Interviewer: The target is a Toprim domain-containing protein from Pseudomonadota, with this sequence: MDNELAHGLLVAGEGIETVLSLRCVMPAMPMVAALSAGHLATLLLPEGLRRLYIARDADVAGDRAVASLTGRAIAAGIEAITLSPRLGDFNDDLREFGLAELRANLRVQLAPEDAVRFMVPG

The starting design is a 74-residue minibinder: QEKKLTEEDKKELEKLAEEIYNEFERDGYSPGGLDSYFPFIFGLNGEDFYKKIKDEEKKKKLIELINKAWRSAQ

Backbone model:
Amino acid sequence: MDNELAHGLLVAGEGIETVLSLRCVMPAMPMVAALSAGHLATLLLPEGLRRLYIARDADVAGDRAVASLTGRAIAAGIEAITLSPRLGDFNDDLREFGLAELRANLRVQLAPEDAVRFMVPG
Amino acid sequence: QEKKLTEEDKKELEKLAEEIYNEFERDGYSPGGLDSYFPFIFGLNGEDFYKKIKDEEKKKKLIELINKAWRSAQ
């Protein structure tokens, strides 16, 4: 990757629909869709990463992948913050509750400076 | 909010990503870190990655699947 991460940030999620749903709220935030729980658990952590947001799926495989990736991030000196949907995933949240509710739920889970910098206004 | 990706769509997406990655590796481009997820990295200079996909048919199919996923996120 030849691009700099904005402020050392990355959002990692399993499903592309989940990641694209979060992208509706934070279009400038760097994000990656791992495509499977296994790939999320083994995600290669890029140089310069300071804070990793992990968009979890609300299932057993998702919880295990998040635990594994979180442990790896912490061991590498990277702050790990889990982003939790209200339903099964953030695409479910967007489809059921709409963009304004997704934004509100996400805002309280981000570090304040990241919310100010990356979230689109309501 | 019409259609989510089907399980078959997801399998095809993973296959296309793997094929594109293998093409890059064969051509001497060795992606590391985020480059391994190249078509699914957002908020970075992603347009340059799409320009590196030489197989136009694979590129078109990838874009179709991403647009379908995007429609489910509307």

Where does it sit?

Designer: It covers a target helix bearing I16, E17, V19, L20 and R23, the strand from M31 to A33, and the loop residue L35. Binder loop residues F40 and F42 form backbone hydrogen bonds with that strand, while W70 and A73, in the binder's third helix, rest against target L20. All structures and binding outcomes here are computed predictions, not measurements.

Interviewer: Each step is compared with the best design so far, the reference. If the binder carries F40Y/F42L/Q74P, does its predicted binding get stronger?

Designer: No, it is predicted to weaken instead. In the reference, binder F40 lies against target I16 and L35, F42 covers target I16, V19, L20 and R23, and Q74 has no lasting contact. The variant cannot be placed reliably, so no single change can be blamed.

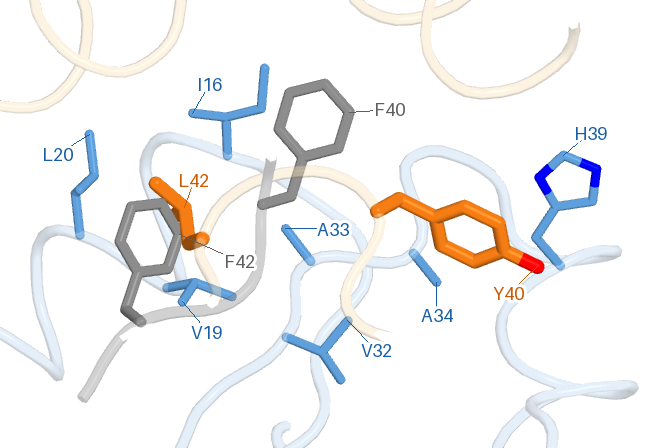
F42L and F40Y near target I16, V19, L20 and A33, with old side chains in gray, new ones in orange and target residues in blue. In every panel, a dashed line is a polar contact in that particular model; a bond that most other predictions lack is treated as absent in the text.

Interviewer: Is the Q1E/L5E/A17R variant predicted to bind more strongly?

Designer: No, it appears to bind more weakly in the model. Binder loop residues Q1 and L5 originally meet target R95 and E17 respectively, and A17, in the first helix, grazes target L35. A glutamate at position 5 might repel target E17, but the new pose is uncertain and the changes come together.

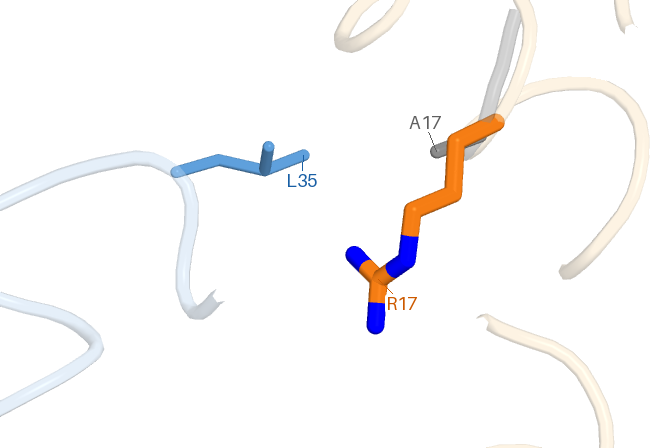
A17R beside target L35, with the variant laid onto the reference pose.

Interviewer: Is binding diminished with L5R alone?

Designer: Yes, predicted binding is diminished. Binder L5 leans on target E17 and hydrogen-bonds to it through the backbone. Arginine might seem a natural partner for that glutamate, yet no dependable pose emerges. The position may need nonpolar packing more than an opposite charge.

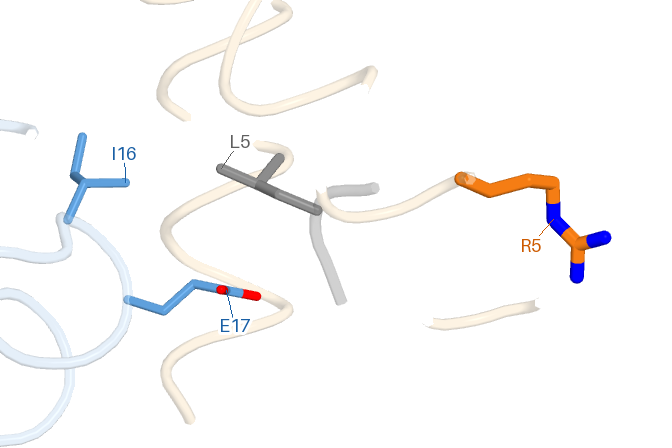
L5R near target I16 and E17, with the variant overlaid on the reference pose.

Interviewer: Give a verdict on E14D/G43A/A73G: tighter, looser, or the same?

Designer: Looser, by prediction. In the reference, binder E14 touches target L35, G43 skims target R23 and A28 to P30, and A73 sits against target L20 and S21. The variant's placement is unclear. Shorter side chains could lose packing, and replacing glycine could restrict the loop, but these effects aren't separated.

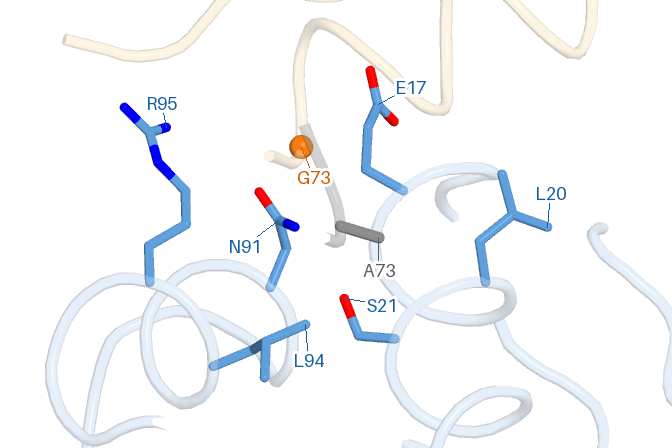
A73G among target E17, L20, S21 and N91.

Interviewer: Say whether F40I raises binding.

Designer: It does in the prediction, and this becomes the reference. Binder I40 keeps the packing with target I16 and L35 and the backbone hydrogen bond with target A33. Nearby, binder Y37 gains contact with target L35 and a hydrogen bond to the backbone of target A34. The smaller, branched side chain may let the loop settle better on this nonpolar patch.

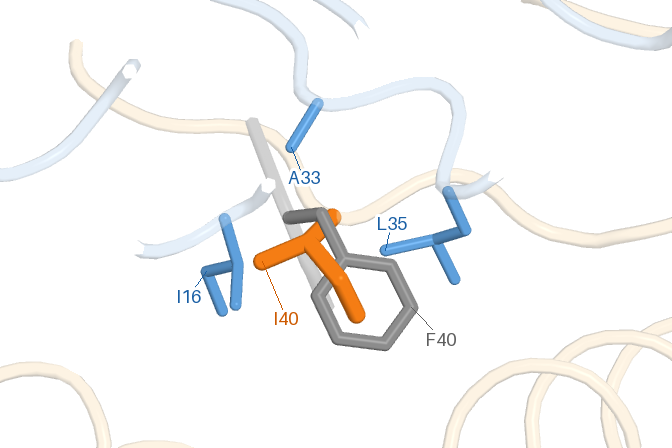
F40I with target I16, A33 and L35.

Interviewer: Could L5F/G33E/I40F weaken the interaction?

Designer: Yes, it is expected to weaken it greatly, and no trustworthy pose remains. This undoes F40I, enlarges binder L5 beside target E17, and replaces binder G33, whose backbone hydrogen-bonds with that of target L44. The reversal plausibly contributes, though each change's share is unknown.

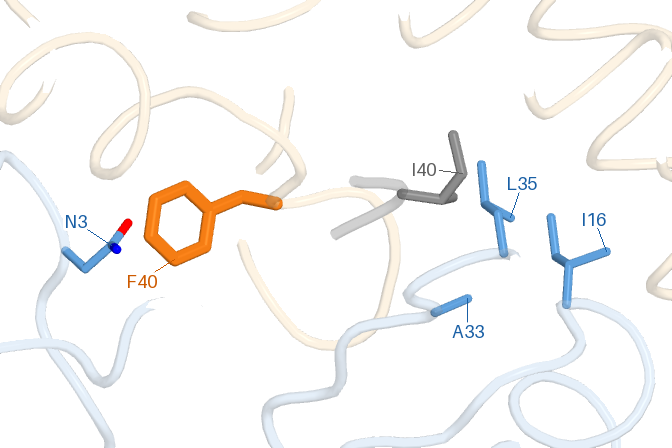
I40F near target I16, A33 and L35, with the variant laid onto the reference pose.

Interviewer: If the binder carries E14N/Y37W/S72K, does binding get stronger?

Designer: No, it is predicted to weaken sharply. Binder E14 is now marginal, but Y37 fits against target A34, L35 and H39, and S72, in the third helix, hydrogen-bonds with target E17, N91 and R95. Tryptophan and lysine each remove a hydroxyl and add bulk, which might disrupt those contacts. The variant's pose is too uncertain to tell.

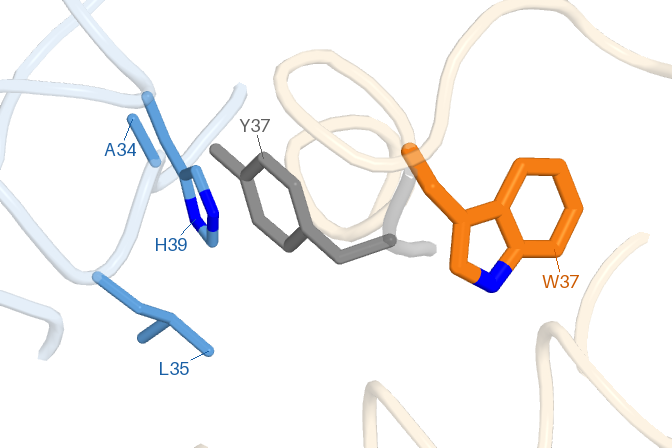
Y37W beside target A34, L35 and H39.

Interviewer: Is L44P/K59R/A73V predicted to bind more strongly?

Designer: No, it appears comparable in the model, so the reference stays. Proline at binder 44 gives up contact with target E4, L5 and P30. Valine at 73 keeps target L20 and trades S21 for E17, while binder 59 makes no stable contact either way. Binder Y37 also lets go of target A34 and L35. The contacts don't explain why these losses cost so little.

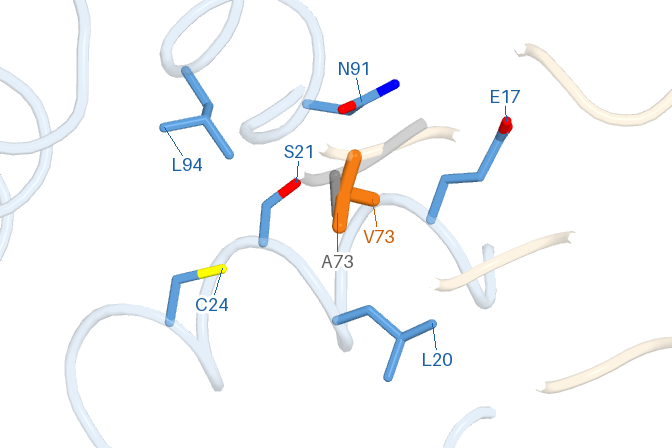
A73V among target E17, L20, S21 and C24.

Interviewer: Is binding diminished in the E2D/L44F/I66W variant?

Designer: Yes, computed binding is greatly diminished. In the reference, binder E2 hydrogen-bonds through its backbone to target R95, L44 meets target E4, L5 and P30, and I66 touches target I16. Larger rings in the binder's second and third helices might crowd the interface, but there is no reliable pose to confirm it.

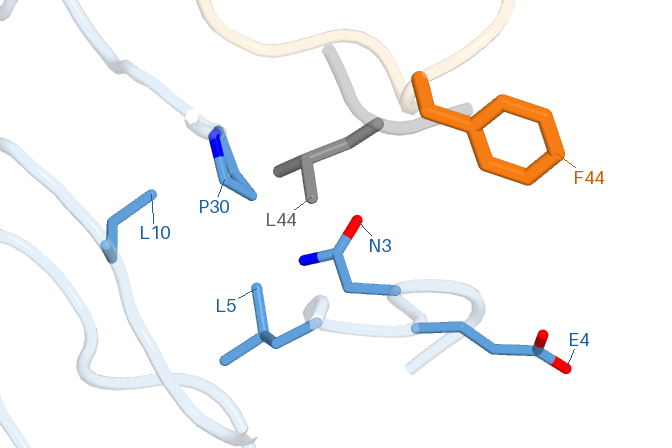
L44F near target E4, L5 and P30, with the variant overlaid on the reference pose.

Interviewer: And Q1I/L5R/F42H: tighter, looser, or the same?

Designer: Much looser, as modelled, with no settled placement. Binder Q1 loses the amide that hydrogen-bonds to the backbone of target R95, and L5R has already fared poorly alone. Histidine at binder 42 brings a more polar ring to target I16, V19 and L20. Any of these could contribute.

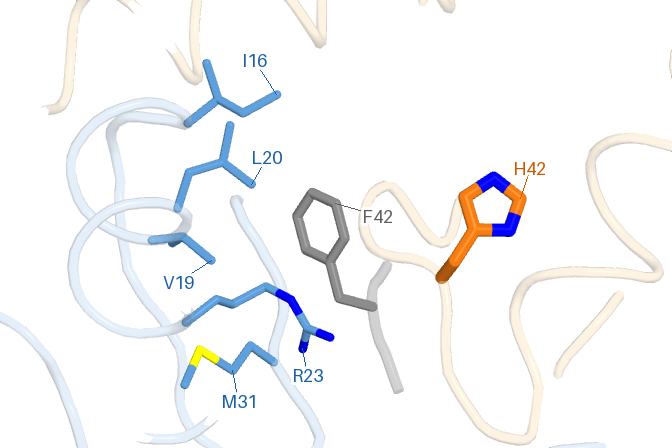
F42H near target I16, V19, L20 and R23, with the variant laid onto the reference pose.

Interviewer: Say whether F42L by itself raises binding.

Designer: It doesn't; it lowers predicted binding. Binder F42 packs against the target helix and pairs with the backbone of target M31, whereas leucine here holds no consistent contact. The binder shifts, its E14 gaining a hydrogen bond to target S36 while its Y37 leaves target A34 and L35. In this version of the loop, the ring seems to act as an anchor.

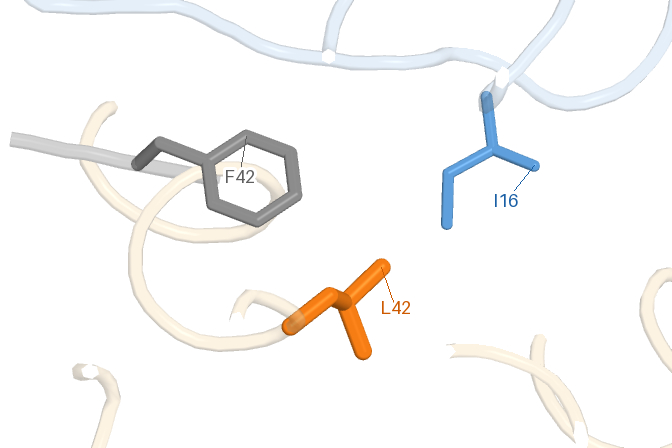
F42L near target I16, with the old binder laid onto the new pose.

Interviewer: Could L5F/Y37Q/A73V weaken the interaction?

Designer: Unlikely; it is predicted to strengthen it, and these changes join F40I in the reference. Binder F5 loses the backbone hydrogen bond to target E17 but packs against both I16 and E17. Binder Q37 leaves target A34, L35 and H39 to hydrogen-bond with the backbone of target L44, and binder V73 rests on target E17 and L20.

The pose moves too. The binder's first helix gains contacts with target L35 and H39, while its N-terminal residues lose some with target R95 and E17. Added nonpolar surface and a flexible hydrogen-bond donor may both help, but no change earns the credit alone.

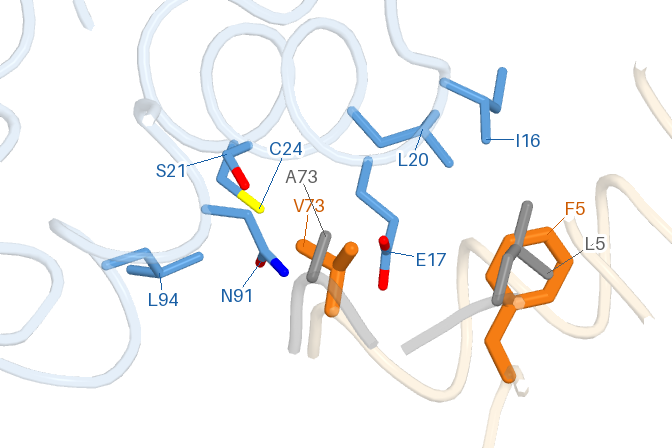
A73V and L5F around target I16, E17, L20 and S21.

Interviewer: If the binder carries F38Q/F42Q/E47P, does binding get stronger?

Designer: No, it is expected to weaken instead. Binder F38 lies on target V32, A34 and L43, and F42 on the target helix and M31. Neither glutamine keeps a stable contact, and binder 47 has none before or after. The pose shifts, and binder I40 loses its backbone bond with target A33. Polar amides probably substitute poorly for rings on these largely nonpolar surfaces.

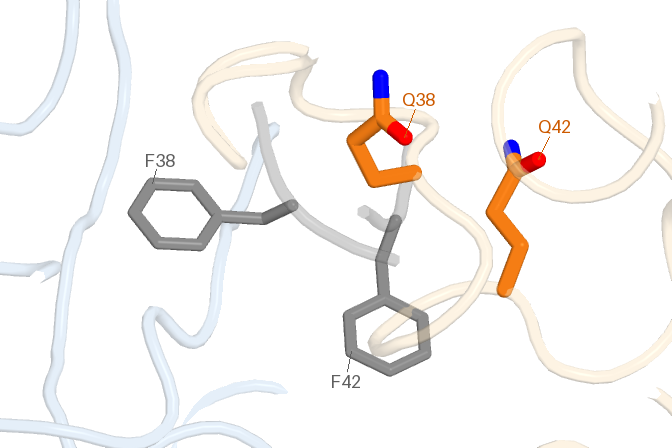
F42Q and F38Q, with the old binder laid onto the new pose and no target residue close enough to draw.

Interviewer: Is I41P/F42L/L44P predicted to bind more strongly?

Designer: Yes, it appears stronger in the model, and becomes the reference. Binder P41 only brushes target V32, where isoleucine packed, and P44 meets target A28 instead of E4. Binder L42 covers target I16, V19 and L20, keeps the backbone pairing with M31, and adds a hydrogen bond from its backbone to R23. As the pose shifts, binder S36 and Q37 gain hydrogen bonds to target H39 and T42 respectively, while the first helix loses its recently gained contacts.

Since F42L alone is unfavorable in an earlier reference, context seems to matter. The prolines may shape the backbone so that leucine fits, though the changes carried forward in between could also be responsible.

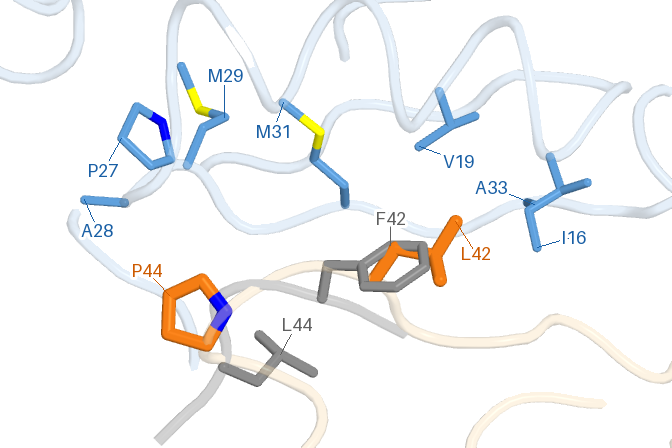
F42L and L44P near target I16, V19, A28 and M31.

Interviewer: Is binding diminished in the F38Y variant?

Designer: No, predicted binding is about the same, and the reference keeps F38. Either ring in this binder loop rests against target H39, so the added hydroxyl seems to make little difference.

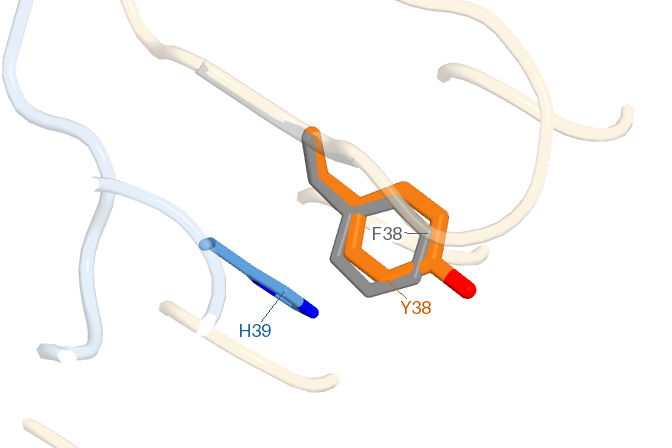
F38Y beside target H39.

Interviewer: Your verdict on G43R: tighter, looser, or the same?

Designer: Looser, the prediction says. Binder G43 lightly touches target R23, M29 and M31. Arginine makes a backbone hydrogen bond to target R23, but binder L42 loses its own, and binder S36 loses its bond to target H39. The loop may need glycine's small size or flexibility, which would also fit the earlier step containing G43A.

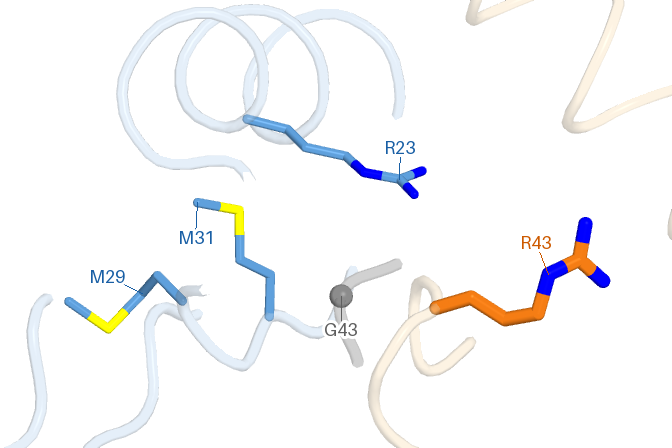
G43R with target R23, M29 and M31.

Interviewer: Which design is best overall?

Designer: The one carrying L5F/Y37Q/F40I/I41P/F42L/L44P/A73V. It is predicted to bind far better than the start, with a confidently modelled interface. Its sequence is: QEKKFTEEDKKELEKLAEEIYNEFERDGYSPGGLDSQFPIPLGPNGEDFYKKIKDEEKKKKLIELINKAWRSVQ

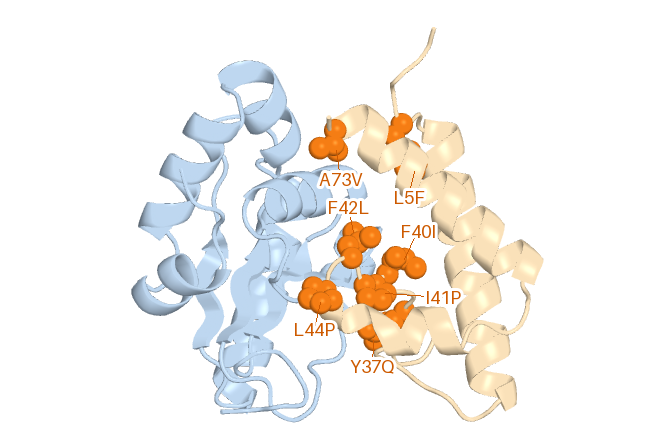
The whole final complex, with the target in pale blue, the binder in pale orange and side chains that differ from the start as orange spheres.

Interviewer: So what does this target want from a binder?

Designer: The predictions favor a loop whose positions 40 and 42 pair with the backbone of target A33 and M31 while carrying nonpolar side chains. Isoleucine is preferred to phenylalanine at 40. Position 42 takes phenylalanine, or leucine in the final, proline-containing setting.

Around that loop, they favor nonpolar cover for the target helix from I16 to C24, supplied by binder F5, L13, A69, W70 and V73. Polar contacts complete the interface: binder K10 forms a salt bridge with target E17, and binder Q37 hydrogen-bonds to the backbone of target T42 and L44. Either phenylalanine or tyrosine serves at binder 38.

The predictions argue against arginine at binder 5 or in place of G43. Less certainly, because those changes come in groups, they also disfavor polar side chains at 42 and added bulk at 44, 66 and 72.